# Mutating an antibody Fv against ribonuclease Y

The target was bacterial ribonuclease Y.

Target sequence: MKRLTNLENIANSFSGVERSYAISAGREIRIFVHPEKIDDLRAFQLAKEMARKIESELKYPGEIKVNVIRETRAVEYAK

Starting Fv, heavy (HC) and light (LC) chains each numbered sequentially: VH: EVQLQQSGAEVVRSGASVKLSCTASGFSLDVIERHWVKQRPEKGLEWIGWIRPGTRPYYVPKFQGKATMTADTSSNTAYLQLSSLTSEDTAVYYCNAADIGVAFGMVYWGQGTLVTVSA VL: DIVMTQSQKFMSTSVGDRVSITCKASQNVVDFMAWYQQKPGQSPKLMIYSMTNKKTGVPDRFTGSGSGTDFTLTISNMQSEDLADYFCQQILASPFTFGAGTKLELK

Folding the sequences together gives this model.
Amino acid sequence: MKRLTNLENIANSFSGVERSYAISAGREIRIFVHPEKIDDLRAFQLAKEMARKIESELKYPGEIKVNVIRETRAVEYAK
Amino acid sequence: EVQLQQSGAEVVRSGASVKLSCTASGFSLDVIERHWVKQRPEKGLEWIGWIRPGTRPYYVPKFQGKATMTADTSSNTAYLQLSSLTSEDTAVYYCNAADIGVAFGMVYWGQGTLVTVSA
Amino acid sequence: DIVMTQSQKFMSTSVGDRVSITCKASQNVVDFMAWYQQKPGQSPKLMIYSMTNKKTGVPDRFTGSGSGTDFTLTISNMQSEDLADYFCQQILASPFTFGAGTKLELK
Repeated sequence: MKRLTNLENIANSFSGVERSYAISAGREIRIFVHPEKIDDLRAFQLAKEMARKIESELKYPGEIKVNVIRETRAVEYAK
Repeated sequence: EVQLQQSGAEVVRSGASVKLSCTASGFSLDVIERHWVKQRPEKGLEWIGWIRPGTRPYYVPKFQGKATMTADTSSNTAYLQLSSLTSEDTAVYYCNAADIGVAFGMVYWGQGTLVTVSA
Repeated sequence: DIVMTQSQKFMSTSVGDRVSITCKASQNVVDFMAWYQQKPGQSPKLMIYSMTNKKTGVPDRFTGSGSGTDFTLTISNMQSEDLADYFCQQILASPFTFGAGTKLELK
């Protein structure tokens, strides 16, 4: 609980982050970014800087996967 | 166009509290977060923190306990409360916001609210 | 916290000059930074966002450049209305810190 919240707080500290979810008992953090603000190159660079911040601020066994996701959805309704 | 309208100047006693407001008009659905900035003439711009939908407000450590941010979505108004005022709190306070369509820049700034703390 | 350093607090200049204002980040902020202009009694005004993009309405004589830690705002052919305070801000991660500012003054 506290570890997952700490991961999500770090991810949410970054500009362009829409939402984040800590999963796999905190061994992965999924970060959804605003696709209009974060292009593919920025997404790669953001993942690097997030990983660096996680490494510097948290203590954890093993490794943590930082997964930055750009998502665009199209929704329509069948009548 | 979005405009950020801040509450008027305040003169308050040392030790008191003050609550500042920042109302968006001409609202754009692309404006999703509010930031607060303190400016004293000799100290430049100090970022205090931000409030976003779905997350807790963030405060720079020196403003934790000093500043409290809240928002009223029905009136599109953000608030900054400053407590236990001292002469160091005398400043102009700005609210600002980014536009989701403008990456990495604070597009919208309120006109600023002067807070003067008297002894 | 990411520190943004503007090493020159004051710059003396003349109308028509090329002026370069610098800002250095204490760590890589990619292009996640902006430049603001502030005149006395006014709110800051966004000039450059994302390191190089001019905000609509900003004169062509303003350009932003740099790399991950070193950023420059350049004013070619400086005009009297450009006399102001200029601030950089990193917008990579909160706290979204500002530089201390650079004031342009006439010689």

All structures and binding changes described here were computed, not observed in experiments.

## Candidate 1

HC T55A, LC N28D, LC S50G and LC L92Q were made in the starting design, the first reference. LC N28 had hydrogen-bonded to target E49, and LC S50 grazed target R42. LC L92 packed against target F14 and E49 and paired backbones with S15, while HC T55 had no stable contact.

Versus the reference, this set was predicted to bind far worse and was dropped. No reliable pose emerged. Placing aspartate near the target's E49 and making a hydrophobic contact polar may both have hurt.

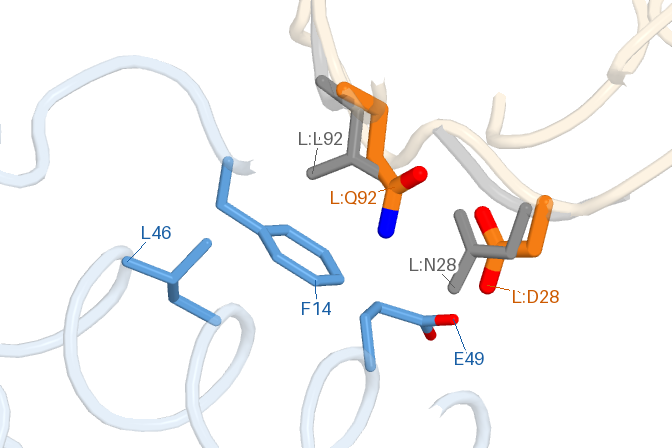
LC L92Q and N28D overlaid on the reference pose near target F14, L46 and E49, with old side chains gray, new ones orange and target residues blue. Throughout, dashed lines are the polar contacts of just the one model drawn; a bond that most other predictions lack is treated as absent in the text.

## Candidate 2

This candidate combined HC R52S, I100T and F104L with LC S50K. HC R52 had hydrogen-bonded to the target's N12 backbone, HC I100 lay against target K37, and HC F104 against S15, I38 and R42. LC S50 skimmed target R42.

Carrying these mutations, the binder was predicted to bind far worse, and they were discarded. Its placement was uncertain, but serine probably could not match the arginine's reach, and lysine may have repelled target R42.

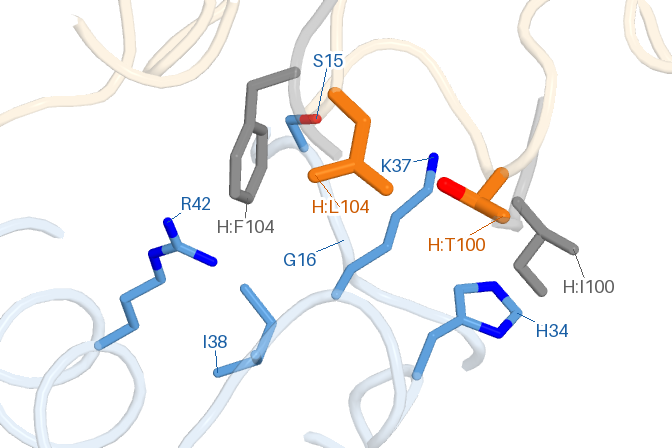
HC F104L and I100T overlaid on the reference pose near target S15, K37, I38 and R42.

## Candidate 3

LC V30L and A93V enlarged two hydrophobic residues, which had rested against target Q45 and F14 respectively.

With this pair, the Fv was probably a much stronger binder, and it became the reference. LC L30 still met target Q45, while LC V93 covered S13 and K53 as well as F14. The added nonpolar surface plausibly outweighed the loss of the LC N28 hydrogen bond and LC L92 packing at target E49, although neither mutation was tested alone.

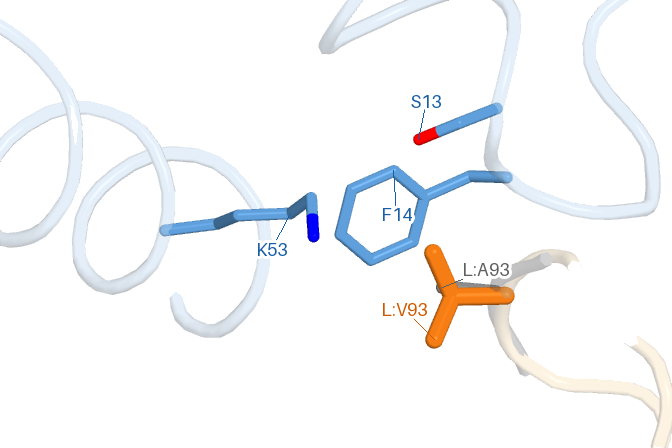
LC A93V beside target S13, F14 and K53.

## Candidate 4

The mutations were HC D30T, G54N, I100P and F104G. The first two sites had no lasting contact, HC I100 now only brushed target E36 and K37, and HC F104 packed against S15, I38 and R42.

In predicted binding, the set roughly matched the reference and was not kept. HC G104 lost the ring's contacts, HC T30 made none, HC N54 grazed target E18, and HC P100 behaved like the isoleucine. New packing by HC T55 on target N12 and LC F32 on S15 may have compensated for the missing ring.

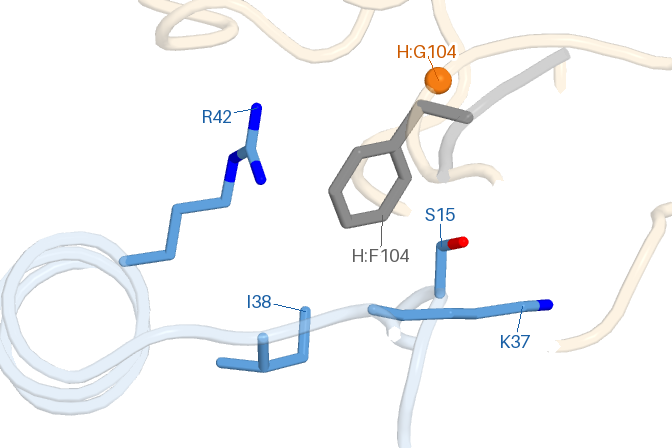
HC F104G beside target S15, K37, I38 and R42.

## Candidate 5

HC I100N accompanied LC L92V, V93F and F96Y. HC I100 had brushed target E36 and K37. In the third light-chain loop, LC L92 met target F14 and the S15 backbone, LC V93 covered S13, F14 and K53, and LC F96 lay against S15.

Against the reference, computed binding fell sharply, and the set was rejected. No dependable pose was found. Reshaping three close-fitting residues at once may have spoiled the loop's fit.

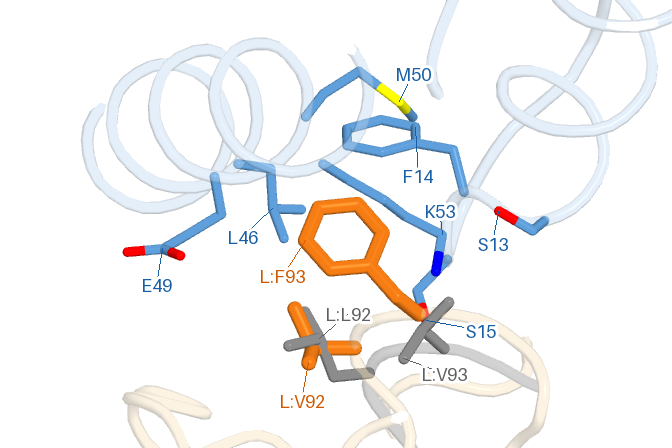
LC V93F and L92V near target S13, F14, S15 and K53.

## Candidate 6

This set comprised HC R52L and LC F32Y, S50L and L92I. HC R52 had bonded to the target's N12 backbone. LC F32 packed against target R42 and L46, LC S50 grazed R42, and LC L92 engaged F14 and S15.

So mutated, the binder was predicted to bind much more weakly, leaving the reference unchanged. The complex could not be modelled reliably. A leucine side chain cannot donate the arginine's hydrogen bond, and even the conservative light-chain changes may have disturbed close packing.

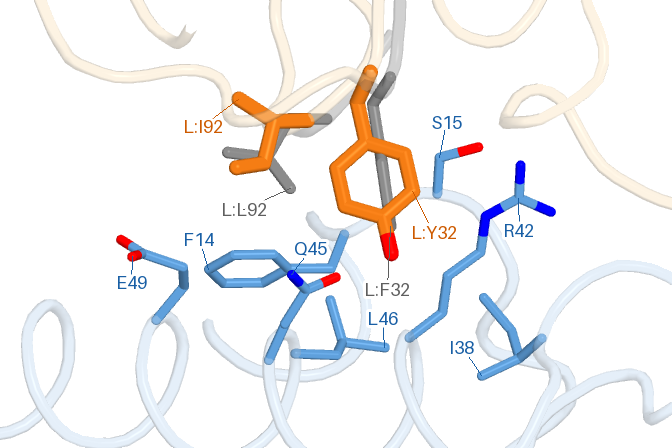
LC F32Y and L92I overlaid on the reference pose near target F14, R42 and L46.

## Candidate 7

HC G54N, R56L and G101R changed positions without stable target contacts. LC N28Q lengthened a residue that only just reached target E49.

This Fv was probably a stronger binder than the reference, which it replaced. LC Q28 packed against target E49, presumably through its extra methylene. HC R101 grazed target E36, while HC N54 and L56 stayed clear. The backbones of HC D99 and V102 gained hydrogen bonds to target K37, and HC I100 met H34, though HC A103 lost its K37 packing. A better-seated heavy-chain loop may thus have contributed.

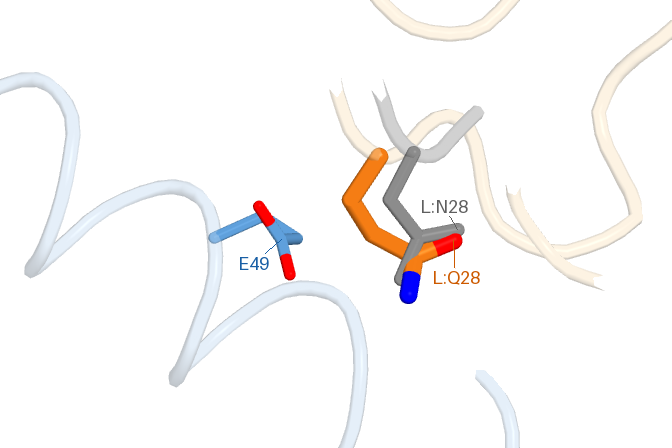
LC N28Q beside target E49.

## Candidate 8

HC Y58I, I100P and A103D came with LC V93I. HC Y58 had no steady contact, HC I100 lay against target H34, and HC A103 skimmed E36 and K37. LC V93 covered target S13, F14 and K53.

The set outperformed the reference in predicted binding and succeeded it. LC I93 kept the same partners, HC I58 made no stable contact, and HC P100 brushed target H34 and K37. The HC D103 backbone bonded to target K37, while HC R101 packed against H34 and paired backbones with K37. The HC D99 and V102 bonds disappeared, and LC F96 replaced HC F104 against target S15. Proline may have steadied the loop, and aspartate may have suited the nearby lysine's charge.

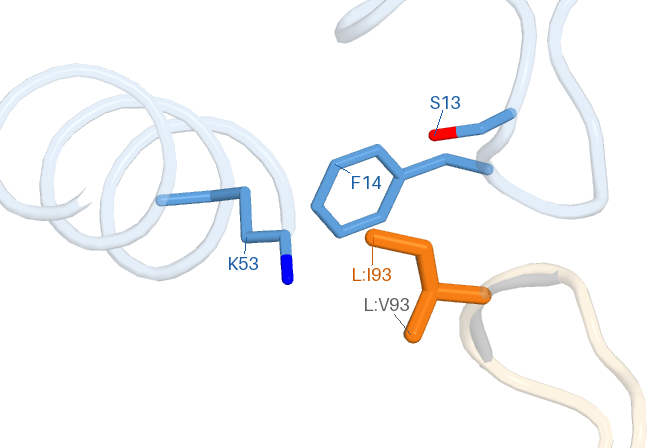
LC V93I beside target S13, F14 and K53.

## Candidate 9

LC L92R and S94Y altered two residues that paired backbones with the target, at S15 and S13 respectively. LC L92 also packed against target F14, and the LC S94 hydroxyl bonded to the S13 backbone.

Versus the reference, the pair was predicted to bind far worse and was abandoned. No trustworthy pose resulted. These large side chains may have crowded the closely paired backbones.

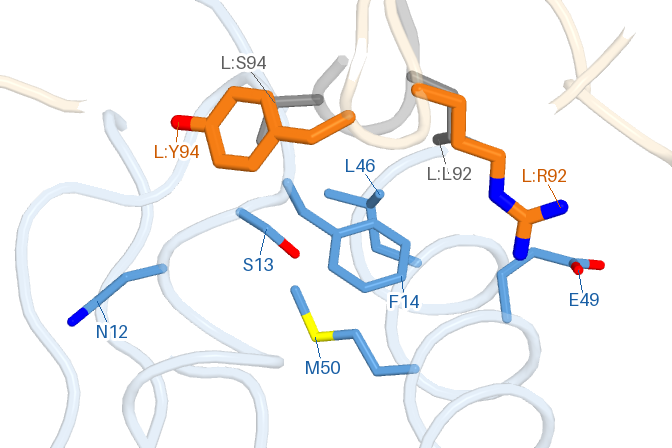
LC L92R and S94Y overlaid on the reference pose near target S13, F14 and E49.

## Candidate 10

HC W50Q and R52S joined LC S50Y and F96E. HC W50 had skimmed target N12, S13 and F14, and HC R52 bonded to the N12 and V17 backbones. LC S50 grazed target R42, and LC F96 lay against S15.

Carrying this set, the binder was expected to bind far worse, so the reference stood. LC Y50 bonded to the target's K37 backbone and packed against R42, but HC F104 lost its R42 packing. The other three new residues held no steady contacts, losses that probably outweighed the tyrosine's gains.

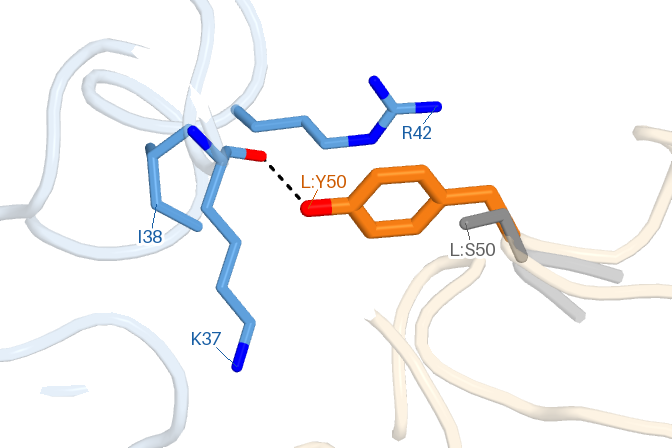
LC S50Y beside target K37, I38 and R42.

## Candidate 11

HC R101T, V102I and F104K were combined with LC S94P. HC R101 had engaged target H34 and K37, HC V102 brushed E36 and K37, and HC F104 packed against K37 and R42. LC S94 bonded twice to target S13.

The resulting Fv was probably a much weaker binder and was discarded. Its pose was unresolved. Proline lacks a backbone NH and could have disrupted pairing with target S13, while the new lysine risked repulsion from K37 and R42.

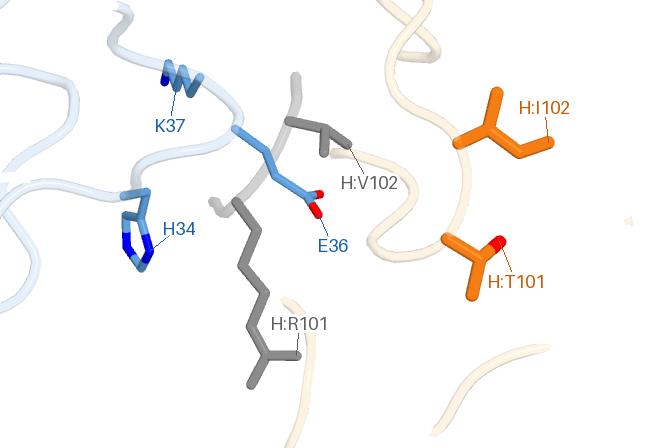
HC R101T and V102I overlaid on the reference pose near target H34, E36 and K37.

## Candidate 12

This candidate carried HC R101E and V102W with LC I91Y and I93L. HC R101 had held target H34 and K37, and HC V102 skimmed E36 and K37. The LC I91 backbone bonded to target S15, and LC I93 covered S13, F14 and K53.

In predicted binding, the set fell far short of the reference and was dropped. HC W102 packed against target E36, and the other three kept their contacts. However, the HC D103 bond to target K37 vanished, as did packing by HC F104 on R42 and LC F96 on S15. The added bulk may have displaced these neighbours.

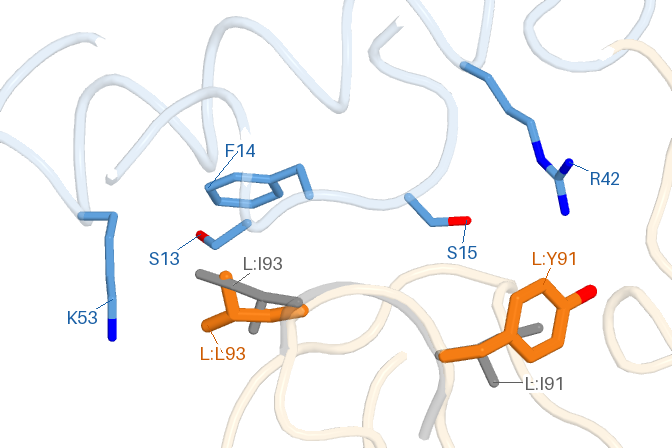
LC I93L and I91Y near target S13, F14, S15, R42 and K53.

## Candidate 13

LC L30H and L92W replaced two leucines. The first had packed against target Q45 and E49, and the second met F14 and the S15 backbone.

Relative to the reference, computed binding was far poorer, and neither mutation was retained. Both new residues hydrogen-bonded to target E49, and LC W92 added packing on L46 and E49 to the leucine's contacts. Yet position 30 lost its packing, LC Q28 left target E49, and HC R101 released H34 and K37. Local gains apparently came at the expense of the wider fit.

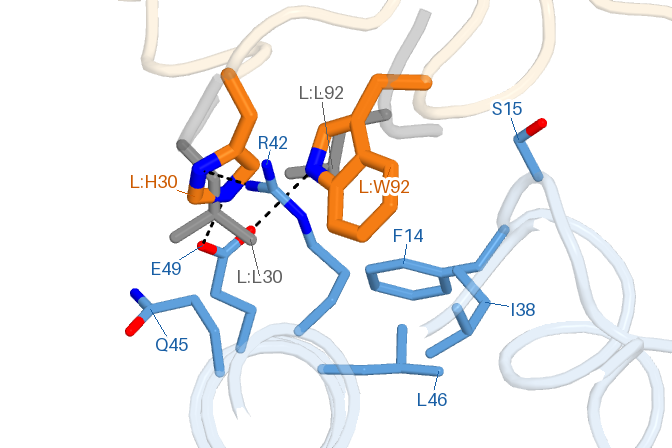
LC L92W and L30H near target F14, Q45, L46 and E49.

## Candidate 14

HC R52K came with LC Q28N, I93V and S94A. HC R52 had bonded to the target's N12 and V17 backbones. LC Q28 lay against target E49, LC I93 covered S13, F14 and K53, and LC S94 bonded twice to S13.

With these mutations, the binder was predicted to bind about like the reference, which stayed in place. HC K52 preserved both bonds, and LC V93 kept its partners, while LC N28 only grazed target E49. LC A94 lost the hydroxyl bond but retained backbone pairing and, along with HC W50, packed against target S13. Similar chemistry and small size probably made these changes tolerable.

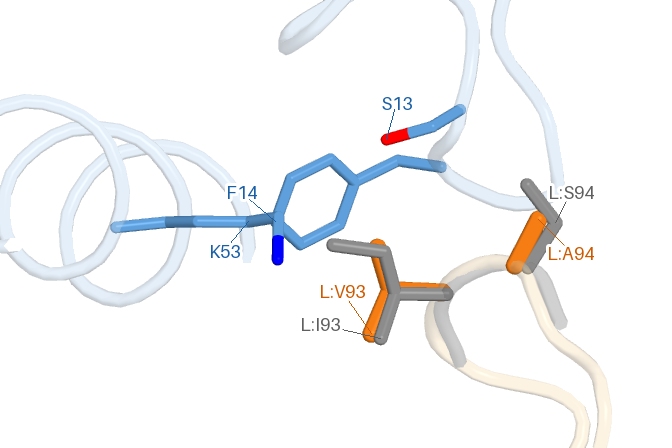
LC I93V and S94A beside target S13, F14 and K53.

## Candidate 15

LC L30F and L92R were made together. LC L30 had rested against target Q45 and E49, and LC L92 engaged F14 and S15.

This Fv was probably a far weaker binder than the reference and was set aside. LC F30 kept its partners. LC R92 still paired with target S15 but packed against E49 instead of F14. The HC P100 backbone bonded to target K37, but HC R101 lost its K37 bond, HC F104 left R42, and LC Q28 left E49. Giving up hydrophobic contact with the target's F14 was plausibly part of the cost.

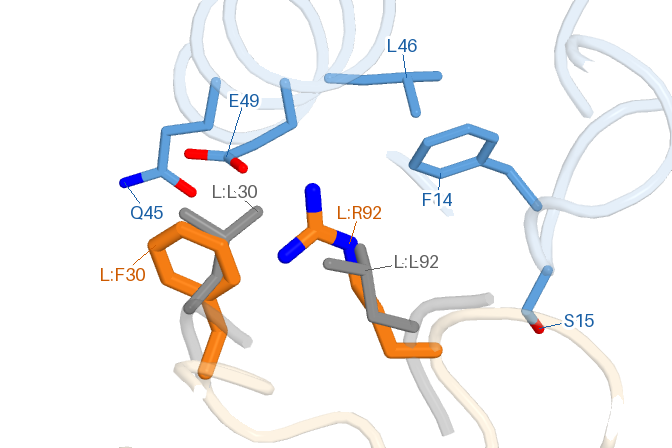
LC L92R and L30F near target F14, S15, Q45 and E49.

## Candidate 16

HC R52T and V102I accompanied LC I91Y and F96T. HC R52 had bonded to target N12 and V17, and HC V102 brushed E36 and K37. LC I91 and F96 both met target S15, by backbone bonding and packing respectively.

The set greatly underperformed the reference in predicted binding and was rejected. HC I102 and LC Y91 preserved their contacts, but both threonines lost theirs, probably for lack of reach. HC P100 took over the target K37 bond from HC R101, and LC S94 gained packing on S13. Meanwhile, HC F104 left target R42 and LC F32 left L46.

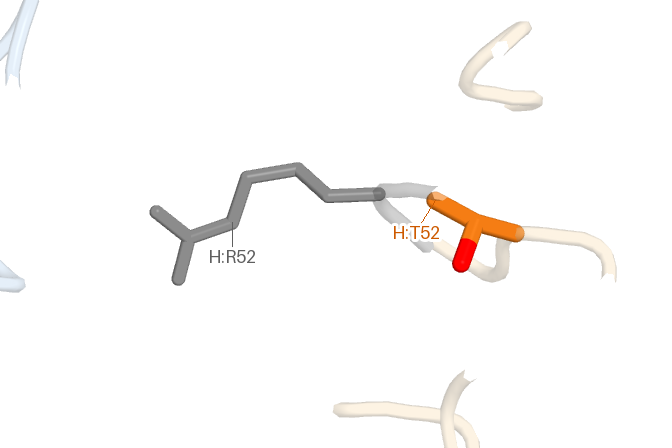
HC R52T, with the old binder overlaid on the new pose and no target residue close enough to draw.

## Candidate 17

HC W50Y, P100D and R101E were joined by LC L92P. HC W50 had skimmed target N12, S13 and F14, and HC P100 brushed H34 and K37, which HC R101 engaged more fully. LC L92 met target F14 and S15.

Versus the reference, the set was predicted to bind far worse and was not adopted. No convincing pose emerged. Proline could have broken the backbone pairing with target S15, and two added acids may have been unwelcome near E36.

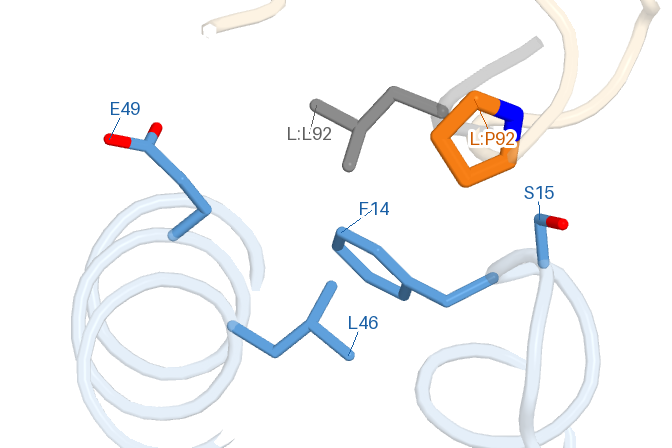
LC L92P overlaid on the reference pose near target F14, S15, L46 and E49.

## What the target wants from a binder

Candidate 8 was the best design, with a confidently modelled interface and far better predicted binding than the start. It carried HC G54N, R56L, Y58I, I100P, G101R and A103D, and LC N28Q, V30L and A93I.

Final sequence: VH: EVQLQQSGAEVVRSGASVKLSCTASGFSLDVIERHWVKQRPEKGLEWIGWIRPNTLPIYVPKFQGKATMTADTSSNTAYLQLSSLTSEDTAVYYCNAADPRVDFGMVYWGQGTLVTVSA VL: DIVMTQSQKFMSTSVGDRVSITCKASQQVLDFMAWYQQKPGQSPKLMIYSMTNKKTGVPDRFTGSGSGTDFTLTISNMQSEDLADYFCQQILISPFTFGAGTKLELK

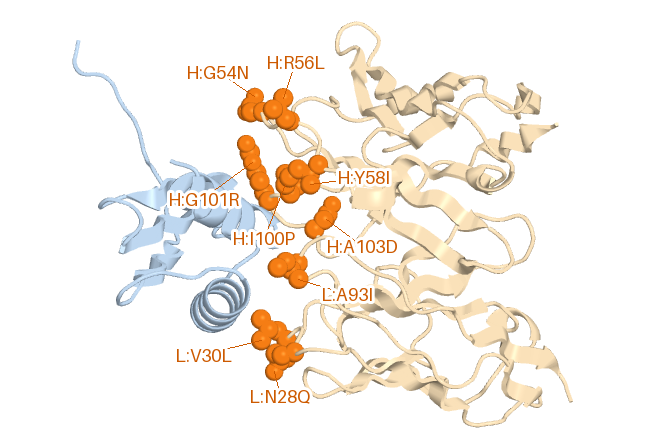
The final complex, with the target pale blue, the binder pale orange and side chains that differ from the start as orange spheres.

The predictions favored backbone hydrogen bonds from LC 91, 92 and 94 to target S13 and S15, surrounded by closely fitted hydrophobic groups. That meant leucine at LC 92, valine or isoleucine at LC 93, phenylalanine at LC 96, and a small serine or alanine at LC 94. Along the target's R42 to E49 helix, they favored LC L30 and F32 for packing and LC D31 for a salt bridge to R42, with a neutral amide at LC 28.

In the heavy chain, they favored a long, basic hydrogen-bond donor at HC 52 to reach the target's N12 and V17 backbones. HC R101 and D103 held target K37 through their backbones, whereas the HC F104 ring appeared dispensable in one combination.

The changes to avoid were replacing LC L92 or F96, shortening HC 52 beyond lysine, and putting tyrosine at LC 91 or tyrosine or proline at LC 94. Every candidate containing one of these was predicted to bind far worse, although each carried other mutations that may have shared the blame.